Substitutions in an antibody Fv against a DUF2249 domain-containing protein

Target, the DUF2249 domain-containing protein from Micromonospora tulbaghiae: MPTLATDPRLDVRDLPHGERHARVLAALDALPADAALVLVAPHALLPLLAEVEHRYAGQVVGEWLQDGPEVWQIRRHWQPVPA

Starting Fv, numbered sequentially along each chain: VH: EVKLEESGGGLVQPGGSMKLSCAASGFGNRNVIIDWVRQSPEKGLEWVAEIELYSPDEATNYAESVKGRFTISRDDSRSVVYLQMNNLKPEDTGIYYCTGGRFSYWGQGTTLTVSS VL: DIVLTQSPASLAVSLGQRATISCRASESVNLDNLILLNWFQQKAGQPPKFLIYAASYLASGVPARFSGSGSGTDFSLIIHPVEEDDTAVYFCQQVLNGRPTFGGGTKLEIK

Backbone model:
């Protein structure tokens, strides 16, 4: 069986405030097709999520795993390429 | 289904030029990153250049060994990526692969030989 | 550029046994706690095929007998049990900072 963790995690809670957006975008750009990333953050990061949607134009989807109040987790994964 | 098909390889003398093409289909028409990776017995796999297909910015990046000599470009209406290679050297010899989806999909490659 | 050094250059393993392939990076390939180290399989006459991303996560369709481990600068690809179909050259790759580099490859043969 694969490992317990089905997706790699990026925890930005301890990153300097001004570095979080760039770090998340760099992580998403490094993933292969069909891969997913679990982002762990201290708040919902709504401006970042809007930026991701703009940049990738629906090729990445998100699913909330934990929606606050103190820890927020969202899984971002690449959609399969359409047939 | 995703398909990548390279063409344009062949034999060329040192100092010459060659243009490779990569027909990319099945990715849709959204920000798609396409990379060229070459392979030779002496250097193995070597990343060459990348471009975003269908993006408004046409973001590009190059390996240091090819900067100033190679130019990557695109034709979004045909879903084709090009690699213009000038001032070719024997060390540029190899199989050139077009790859997409962050190295998830690869073409079969086209062979470039730079020799007198 | 980050240099990836693979060892051994070639390896012969009996059917059903364990193959271990090493990749050492000249500097860390981590983006914080995320490891940007991939593995590829290349069979004779074919392009590379994606096996593992983020050091230890299997790409879609890759059998569970493949696994990856490591962090920082030292990484391993493990194949257990080895099957006939595993005859190939294996490459590690790093994707930190937008300038990918590859290891030199390790040829696996089944004896």
């Amino acid at each position: 069986m694969p490992t317990l963790a089905t997706d790699p995690r990026l925890d930005v809670r301890d990153l300097p405030h001004g570095e979080r957006h760039a770090r998340v975008l760099a992580a998403l750009d490094a993933l292969p097709a069909d891969a997913a990333l679990v982002l762990v953050a201290p708040h919902a990061l709504l401006p970042l999520l809007a930026e991701v949607e703009h940049r990738y134009a629906g090729q990445v989807v998100g699913e909330w795993l934990q929606d606050g109040p103190e820890v927020w987790q969202i899984r971002r994964h690449w959609q399969p390429v359409p047939a | 289904e995703v398909k990548l098909e390279e063409s344009g390889g062949g034999l060329v003398q040192p100092g010459g030029s060659m243009k490779l093409s990569c027909a990319a289909s099945g990715f849709g028409n959204r920000n798609v990153i396409i990379d060229w990776v070459r392979q030779s017995p002496e250097k193995g796999l070597e990343w060459v250049a990348e471009i975003e297909l269908y993006s408004p910015d046409e973001a590009t990046n190059y390996a240091e060994s090819v900067k100033g000599r190679f130019t990557i470009s695109r034709d979004d209406s045909r879903s084709v990526v090009y690699l213009q290679m000038n001032n070719l050297k024997p060390e540029d010899t190899g199989i050139y692969y077009c790859t997409g989806g962050r190295f998830s999909y690869w073409g079969q490659g086209t062979t470039l030989t730079v020799s007198s | 550029d980050i240099v990836l050094t693979q060892s051994p250059a070639s390896l012969a393993v009996s059917l059903g046994q364990r193959a271990t392939i090493s990749c050492r990076a000249s500097e860390s390939v981590n983006l914080d706690n995320l490891i940007l180290l991939n593995w590829f399989q290349q069979k004779a006459g074919q392009p590379p095929k994606f096996l593992i991303y983020a050091a230890s996560y299997l790409a879609s369709g890759v059998p569970a007998r493949f696994s990856g481990s490591g962090s920082g600068t030292d990484f391993s690809l493990i194949i257990h049990p080895v099957e006939e179909d595993d005859t190939a050259v294996y490459f590690c790759q790093q994707v930190l900072n937008g300038r990918p580099t590859f290891g030199g490859g390790t040829k696996l043969e089944i004896k």

All structures and outcomes here were computed predictions, and none was measured at the bench.

Mutant 1. Heavy Glu52Arg/heavy Pro56Gln/light Ala59Leu ranked higher than the starting Fv and became the template, the best design so far. In CDR-H2, heavy Glu52 had formed a salt bridge with target Arg55. Arginine paired with target Asp29 instead, despite lying near the like charge of Arg55, which heavy Asp57 now engaged. Light Leu59 in CDR-L2 added a nonpolar contact with target Pro32, while heavy position 56 stayed out of steady contact. The individual contributions could not be separated.

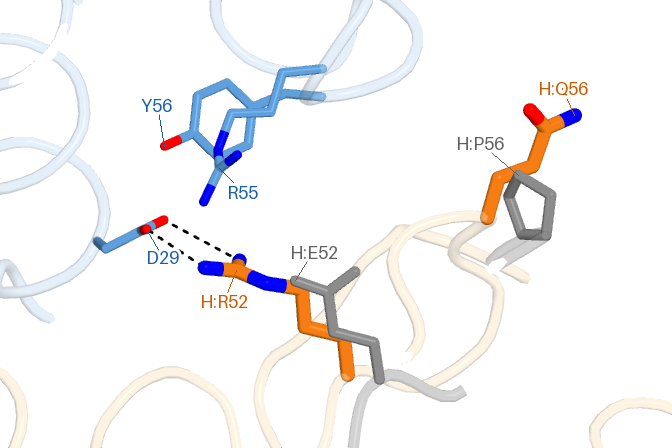
Heavy Glu52Arg/heavy Pro56Gln near target Asp29, Arg55 and Tyr56, with old side chains gray, new ones orange and target residues blue. Only one of the repeated predictions is pictured each time, with dashes for its possible hydrogen bonds; a bond that most other predictions lack is treated as absent in the text.

Mutant 2. Heavy Gly101Leu/light Tyr53Phe outperformed the template in silico and replaced it. In CDR-H3, glycine's backbone hydrogen bond to target Ala33 gave way to leucine packing against Ala33 and Trp78. Light Phe53, a framework residue, kept tyrosine's contacts with target Pro8, Leu31, Pro32 and Ala35 and added Ala30. Both substitutions plausibly suited these nonpolar surfaces, although heavy Asp57 lost its salt bridge.

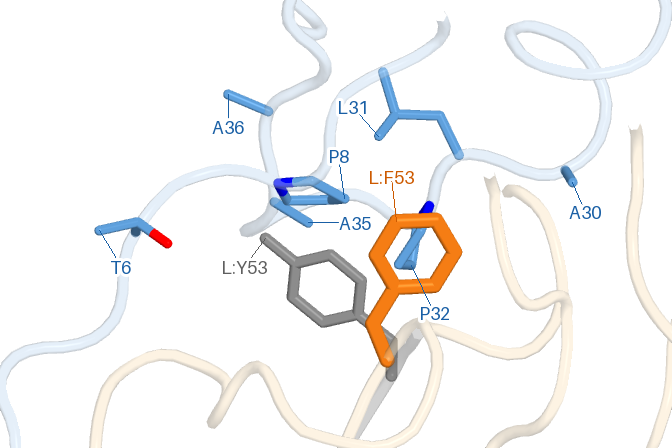
Light Tyr53Phe with target Pro8, Ala30, Leu31, Pro32 and Ala35.

Mutant 3. Heavy Ser104Ala/light Leu59Thr was predicted to destabilize the complex severely and was dropped. Heavy Ser104 in CDR-H3 had hydrogen-bonded to the backbone of target Ala33, whereas alanine, lacking a hydroxyl, only grazed that residue. Heavy Leu101 gained a backbone bond there but lost target Trp78. Light position 59 made only marginal contact before and after, so the serine seemed the likelier cause.

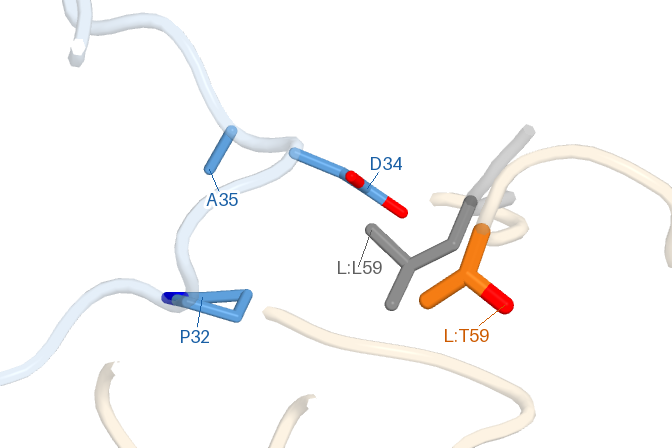
Light Leu59Thr beside target Pro32, Asp34 and Ala35.

Mutant 4. Heavy Asn31Leu/light Phe53Pro ranked far lower than the template. In CDR-H1, heavy Asn31 had hydrogen-bonded to target Arg55 and Gln59 and packed against Tyr56, but leucine held no lasting contact. Light Pro53 retained only target Pro32 from the broad patch the aromatic ring had covered. Either loss could have mattered.

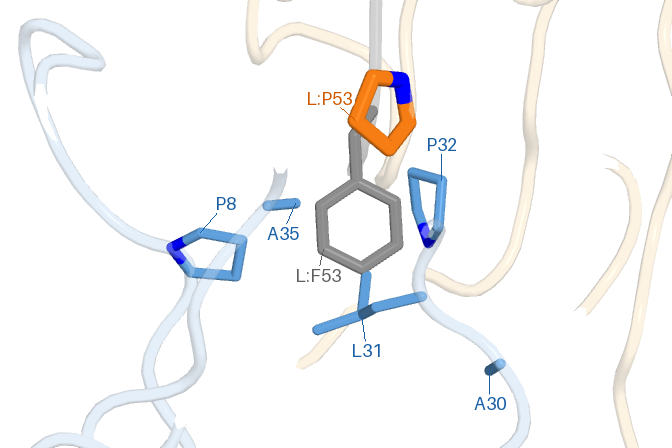
Light Phe53Pro with target Pro8, Ala30, Leu31, Pro32 and Ala35.

Mutant 5. Heavy Asn31Trp/heavy Arg102Met/light Phe53Trp ranked level with the template, which was kept. Heavy Trp31 traded hydrogen bonds for packing against target Tyr56, Ala57 and Trp78. In CDR-H3, heavy Met102 gave up arginine's bond to the target Asp29 backbone but lay against Asp29, Leu31 and Trp78. Light Trp53 covered most of phenylalanine's patch. Nonpolar contact may have offset the missing bonds.

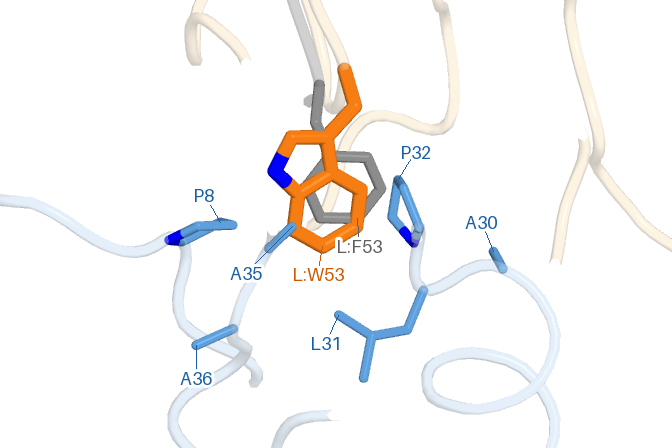
Light Phe53Trp with target Pro8, Leu31, Pro32 and Ala35.

Mutant 6. Heavy Arg30Leu was expected neither to help nor to hurt. This CDR-H1 arginine had rested against target Gln59 and hydrogen-bonded to the backbone of Gln79. Leucine kept Gln59 and reached Val81, suggesting that the bond was replaceable.

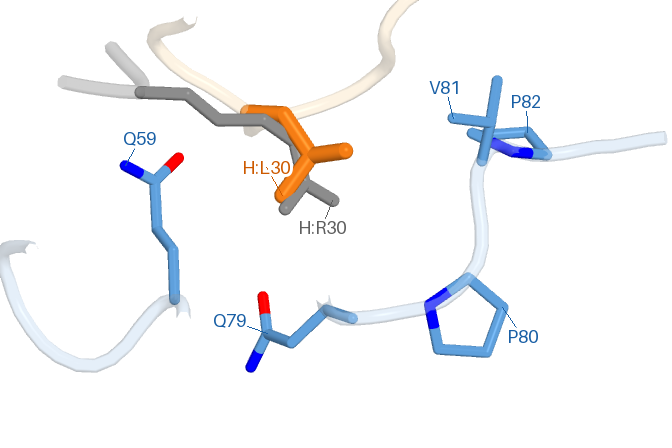
Heavy Arg30Leu near target Gln59, Gln79 and Val81.

Mutant 7. Heavy Arg52Met/light Leu34Gln underperformed badly in silico. Methionine removed the salt bridge to target Asp29. In CDR-L1, light Leu34 had packed against target Ala27 and Leu37; glutamine kept only Ala27, and nearby light Leu31 lost target Ala26 and Ala27. A polar amide probably fitted this hydrophobic site poorly, though it was not tested alone.

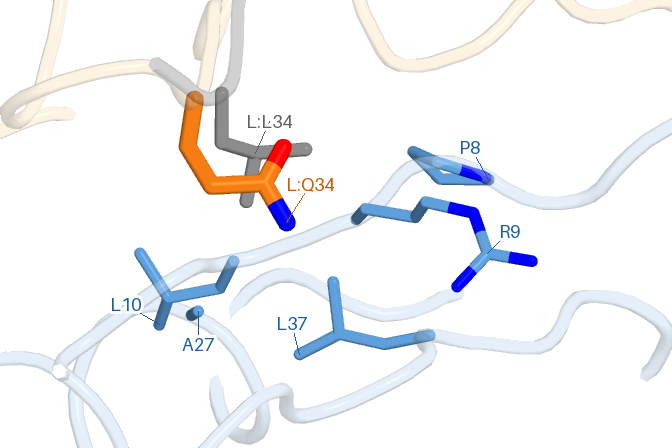
Light Leu34Gln with target Ala27 and Leu37.

Mutant 8. Heavy Arg30Asn/light Asp32Thr/light Tyr57Val left the ranking essentially unchanged. Heavy Asn30 kept only target Gln59. In CDR-L1, light Thr32 replaced a salt bridge to target Arg23 with a hydrogen bond and lost Leu15. In CDR-L2, light Val57 touched just Pro8 of the target Thr6–Pro8 stretch that tyrosine had covered. The lost contacts apparently contributed little.

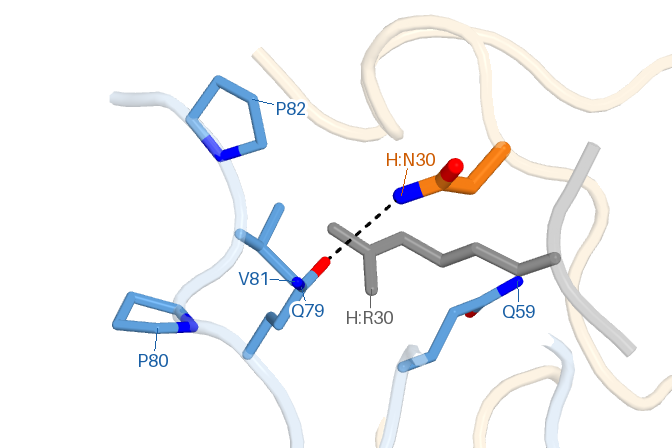
Heavy Arg30Asn near target Gln59 and Gln79.

Mutant 9. Heavy Asn31Ser/heavy Val32Phe/light Ala54Leu performed about as well as the template in silico. Heavy Ser31 preserved the backbone hydrogen bond to target Gln59 but not the Arg55 and Tyr56 contacts. Heavy Phe32 lost valine's contact with target Trp78, which heavy Arg102 picked up. Light Leu54 in CDR-L2 sat against target Pro8, as alanine had.

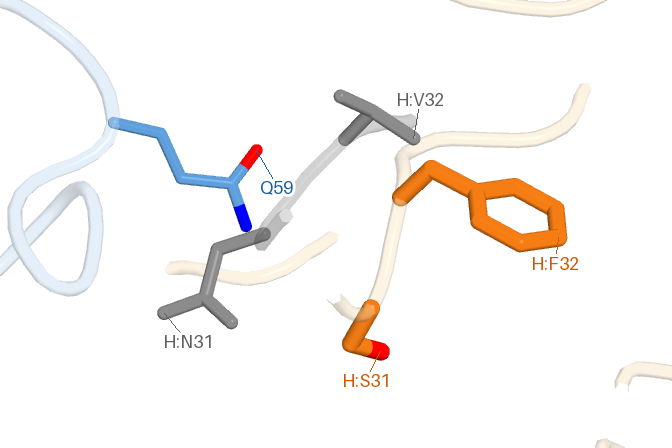
Heavy Asn31Ser/heavy Val32Phe near target Gln59, with the old binder superposed on the new pose.

Mutant 10. Heavy Gly26Phe/light Asp32Glu made no appreciable difference to the ranking. Heavy Phe26 in CDR-H1 packed against target Val81, which glycine had only brushed, but heavy Val2 and Tyr105 lost that same residue. The longer light Glu32 kept the salt bridge to target Arg23 and also reached Leu10. Gains and losses may have cancelled.

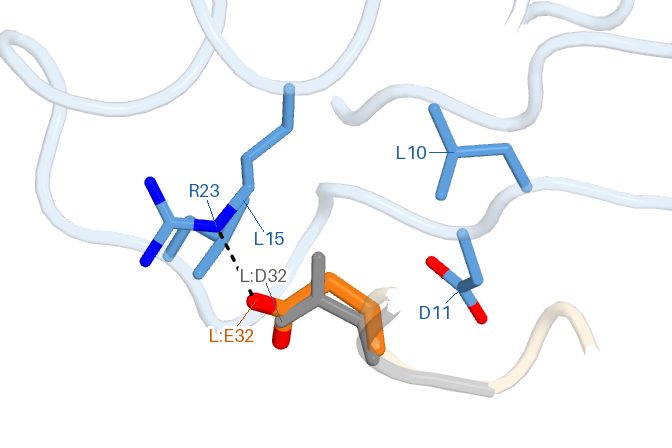
Light Asp32Glu with target Leu10, Leu15 and Arg23.

Mutant 11. Heavy Arg30Ile ranked alongside the template. Isoleucine lost the hydrogen bond to target Gln79 and merely skimmed Gln59 and the C-terminal tail, while heavy Gln56 gained a bond to the target Arg55 backbone. Heavy position 30 again appeared permissive.

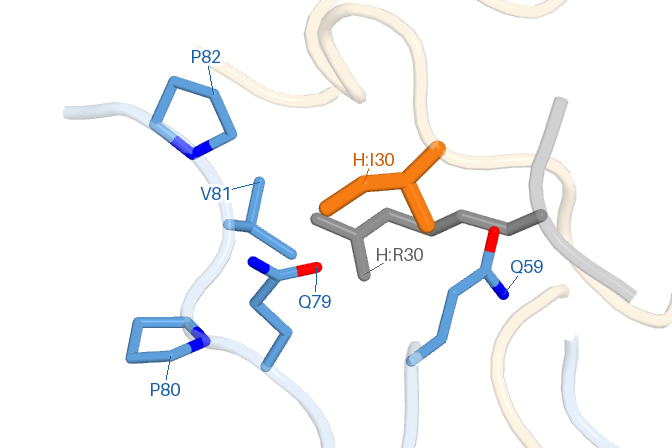
Heavy Arg30Ile near target Gln59, Gln79, Pro80 and Pro82.

Mutant 12. Heavy Leu101Met was predicted to leave the complex about as stable as before. Methionine kept leucine's contacts with target Ala33 and Trp78 and extended to Val81. Either flexible nonpolar side chain seemed adequate, and leucine was retained.

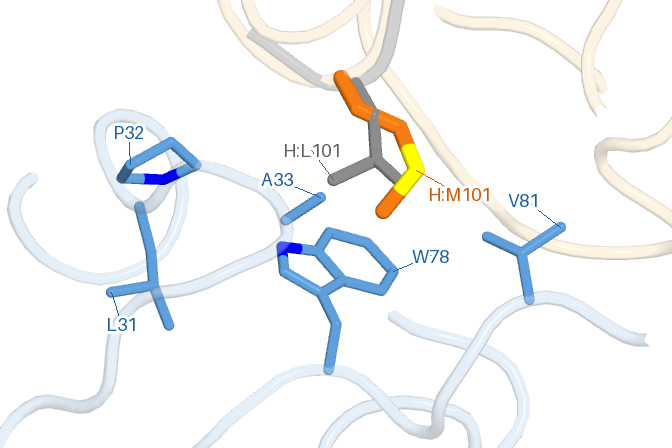
Heavy Leu101Met with target Ala33, Trp78 and Val81.

Mutant 13. Heavy Arg52Gly/light Tyr57Asn was neutral in silico. Glycine removed both the salt bridge to target Asp29 and the like-charge approach to Arg55, effects that may have balanced. Light Asn57 kept only target Pro8. Since heavy Arg52 appeared dispensable, light Leu34Gln became the likelier cause of the drop in mutant 7.

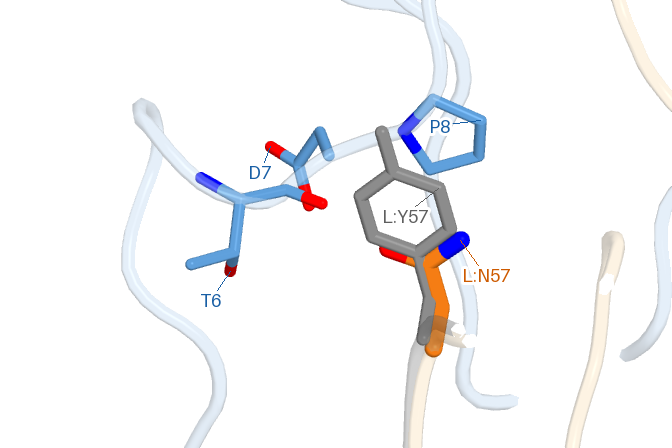
Light Tyr57Asn beside target Thr6, Asp7 and Pro8.

Mutant 14. Light Ala54Met was predicted to stabilize the complex and became the template. Like alanine, methionine packed against target Pro8. Elsewhere, light Leu34 gained target Leu10, light Val95 gained Ala30, and heavy Arg102 shifted its packing from Asp29 and Ala30 to Trp78. The contacts did not fully explain the gain. Leucine had brought none in mutant 9, albeit with other substitutions, so bulk alone may not have been the reason.

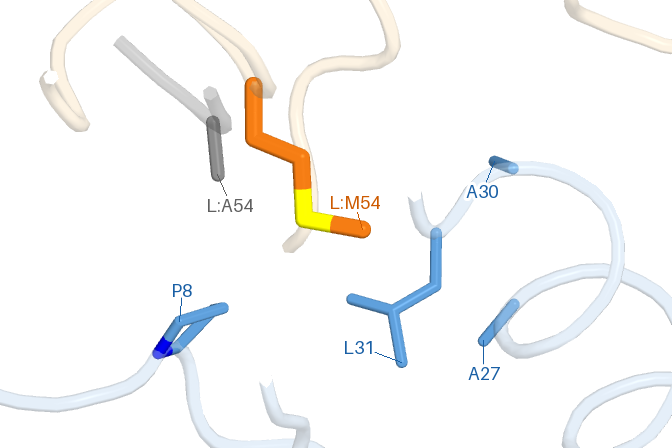
Light Ala54Met with target Pro8, Ala27, Ala30 and Leu31.

Mutant 15. Heavy Val32Asn/light Tyr57Thr/light Val95Leu was expected to hurt and was set aside. Heavy Asn32 lost valine's faint contact with target Gln59, and light Thr57 exchanged ring packing for a hydrogen bond to the target Thr6 backbone. In CDR-L3, light Leu95 still touched target Ala30, but light Leu36 no longer did. The larger residue may have crowded that spot, though no cause was isolated.

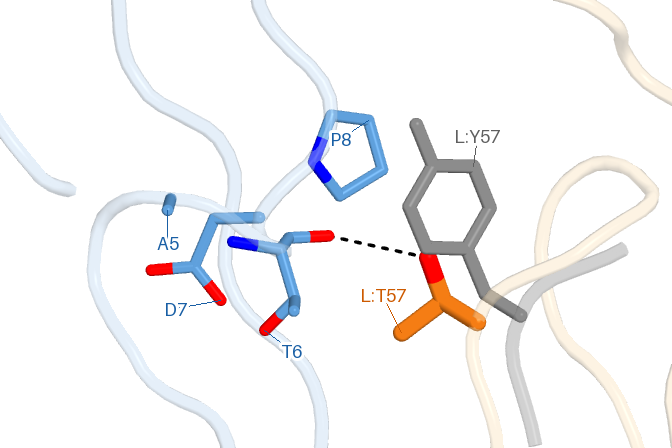
Light Tyr57Thr beside target Thr6, Asp7 and Pro8.

Mutant 16. Heavy Arg52Tyr/light Leu34Val/light Phe53Trp ranked far below the template. Heavy Tyr52 replaced the salt bridge to target Asp29 with a hydrogen bond, and light Trp53 spread onto target Ala30, Leu31 and Ala36. The shorter light Val34 kept target Leu10 but lost Leu37. Because tryptophan and the loss of heavy Arg52 had each been tolerated before, valine was the main suspect.

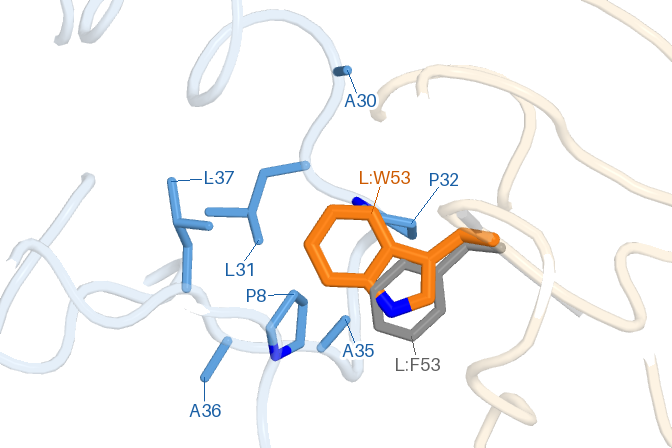
Light Phe53Trp with target Pro8, Ala30, Leu31, Pro32, Ala35 and Ala36.

Mutant 17. Heavy Arg52Lys/heavy Tyr54Arg/light Tyr57Phe neither outperformed nor underperformed the template in silico. Lysine preserved the salt bridge to target Asp29. In CDR-H2, heavy Arg54 lost tyrosine's packing against target Arg55, which heavy Ser55 took over. Light Phe57 still covered target Thr6 through Pro8, suggesting that the hydroxyl was unnecessary.

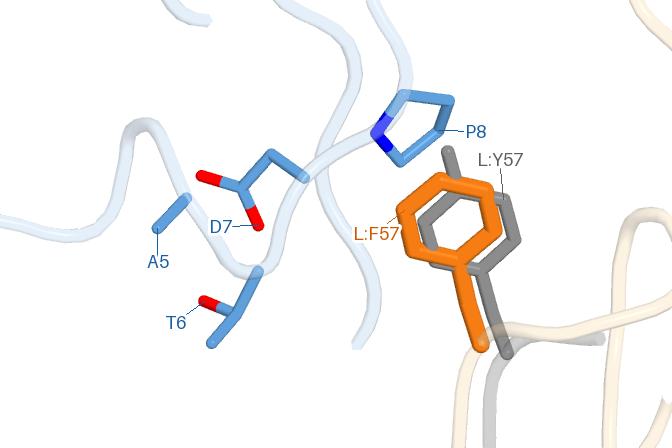
Light Tyr57Phe beside target Thr6, Asp7 and Pro8.

Mutant 18. Heavy Asp57Ser/light Leu34Tyr/light Phe53Ile was expected to hurt substantially and was discarded. Neither residue at heavy position 57 held the target. Light Tyr34 kept target Leu37, added Pro8 and hydrogen-bonded to the Ala27 backbone, but lost Leu10, and light Asp32 and Asn33 also lost contacts. Light Ile53 kept only target Pro32, as proline had. A disturbed CDR-L1, the missing ring or both were plausible causes.

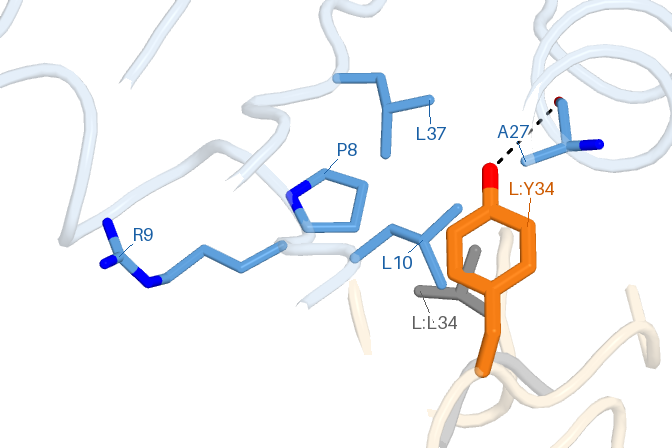
Light Leu34Tyr with target Pro8, Leu10, Ala27 and Leu37.

Mutant 14 was the best design overall, ranking far higher than the start, with a confidently predicted interface. It carried heavy Glu52Arg/heavy Pro56Gln/heavy Gly101Leu/light Tyr53Phe/light Ala54Met/light Ala59Leu.

Final sequence: VH: EVKLEESGGGLVQPGGSMKLSCAASGFGNRNVIIDWVRQSPEKGLEWVAEIRLYSQDEATNYAESVKGRFTISRDDSRSVVYLQMNNLKPEDTGIYYCTGLRFSYWGQGTTLTVSS VL: DIVLTQSPASLAVSLGQRATISCRASESVNLDNLILLNWFQQKAGQPPKFLIFMASYLLSGVPARFSGSGSGTDFSLIIHPVEEDDTAVYFCQQVLNGRPTFGGGTKLEIK

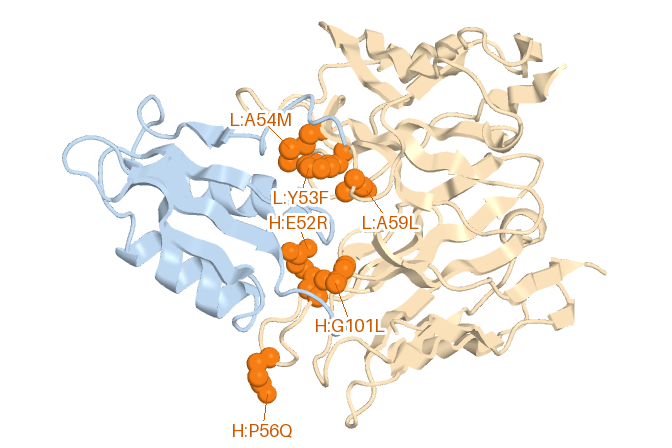
The final complex, with the target pale blue, the binder pale orange and side chains that differ from the start as orange spheres.

The predictions favored nonpolar coverage of the target surface around Pro8, Leu10, Pro32, Ala35 and Leu37. That meant leucine at light 34, an aromatic ring at light 53 and methionine at light 54, the only gain traced to a single substitution. On the heavy chain, they favored leucine or methionine at 101 against target Ala33 and Trp78, and serine at 104 to hydrogen-bond with the Ala33 backbone.

Salt bridges from heavy 52 and light 32 appeared optional, and heavy 30 and light 57 accepted varied side chains. The substitutions to avoid, all inferred from combined mutants, were glutamine, valine or tyrosine at light 34, proline or isoleucine at light 53, and heavy Ser104Ala paired with light Leu59Thr.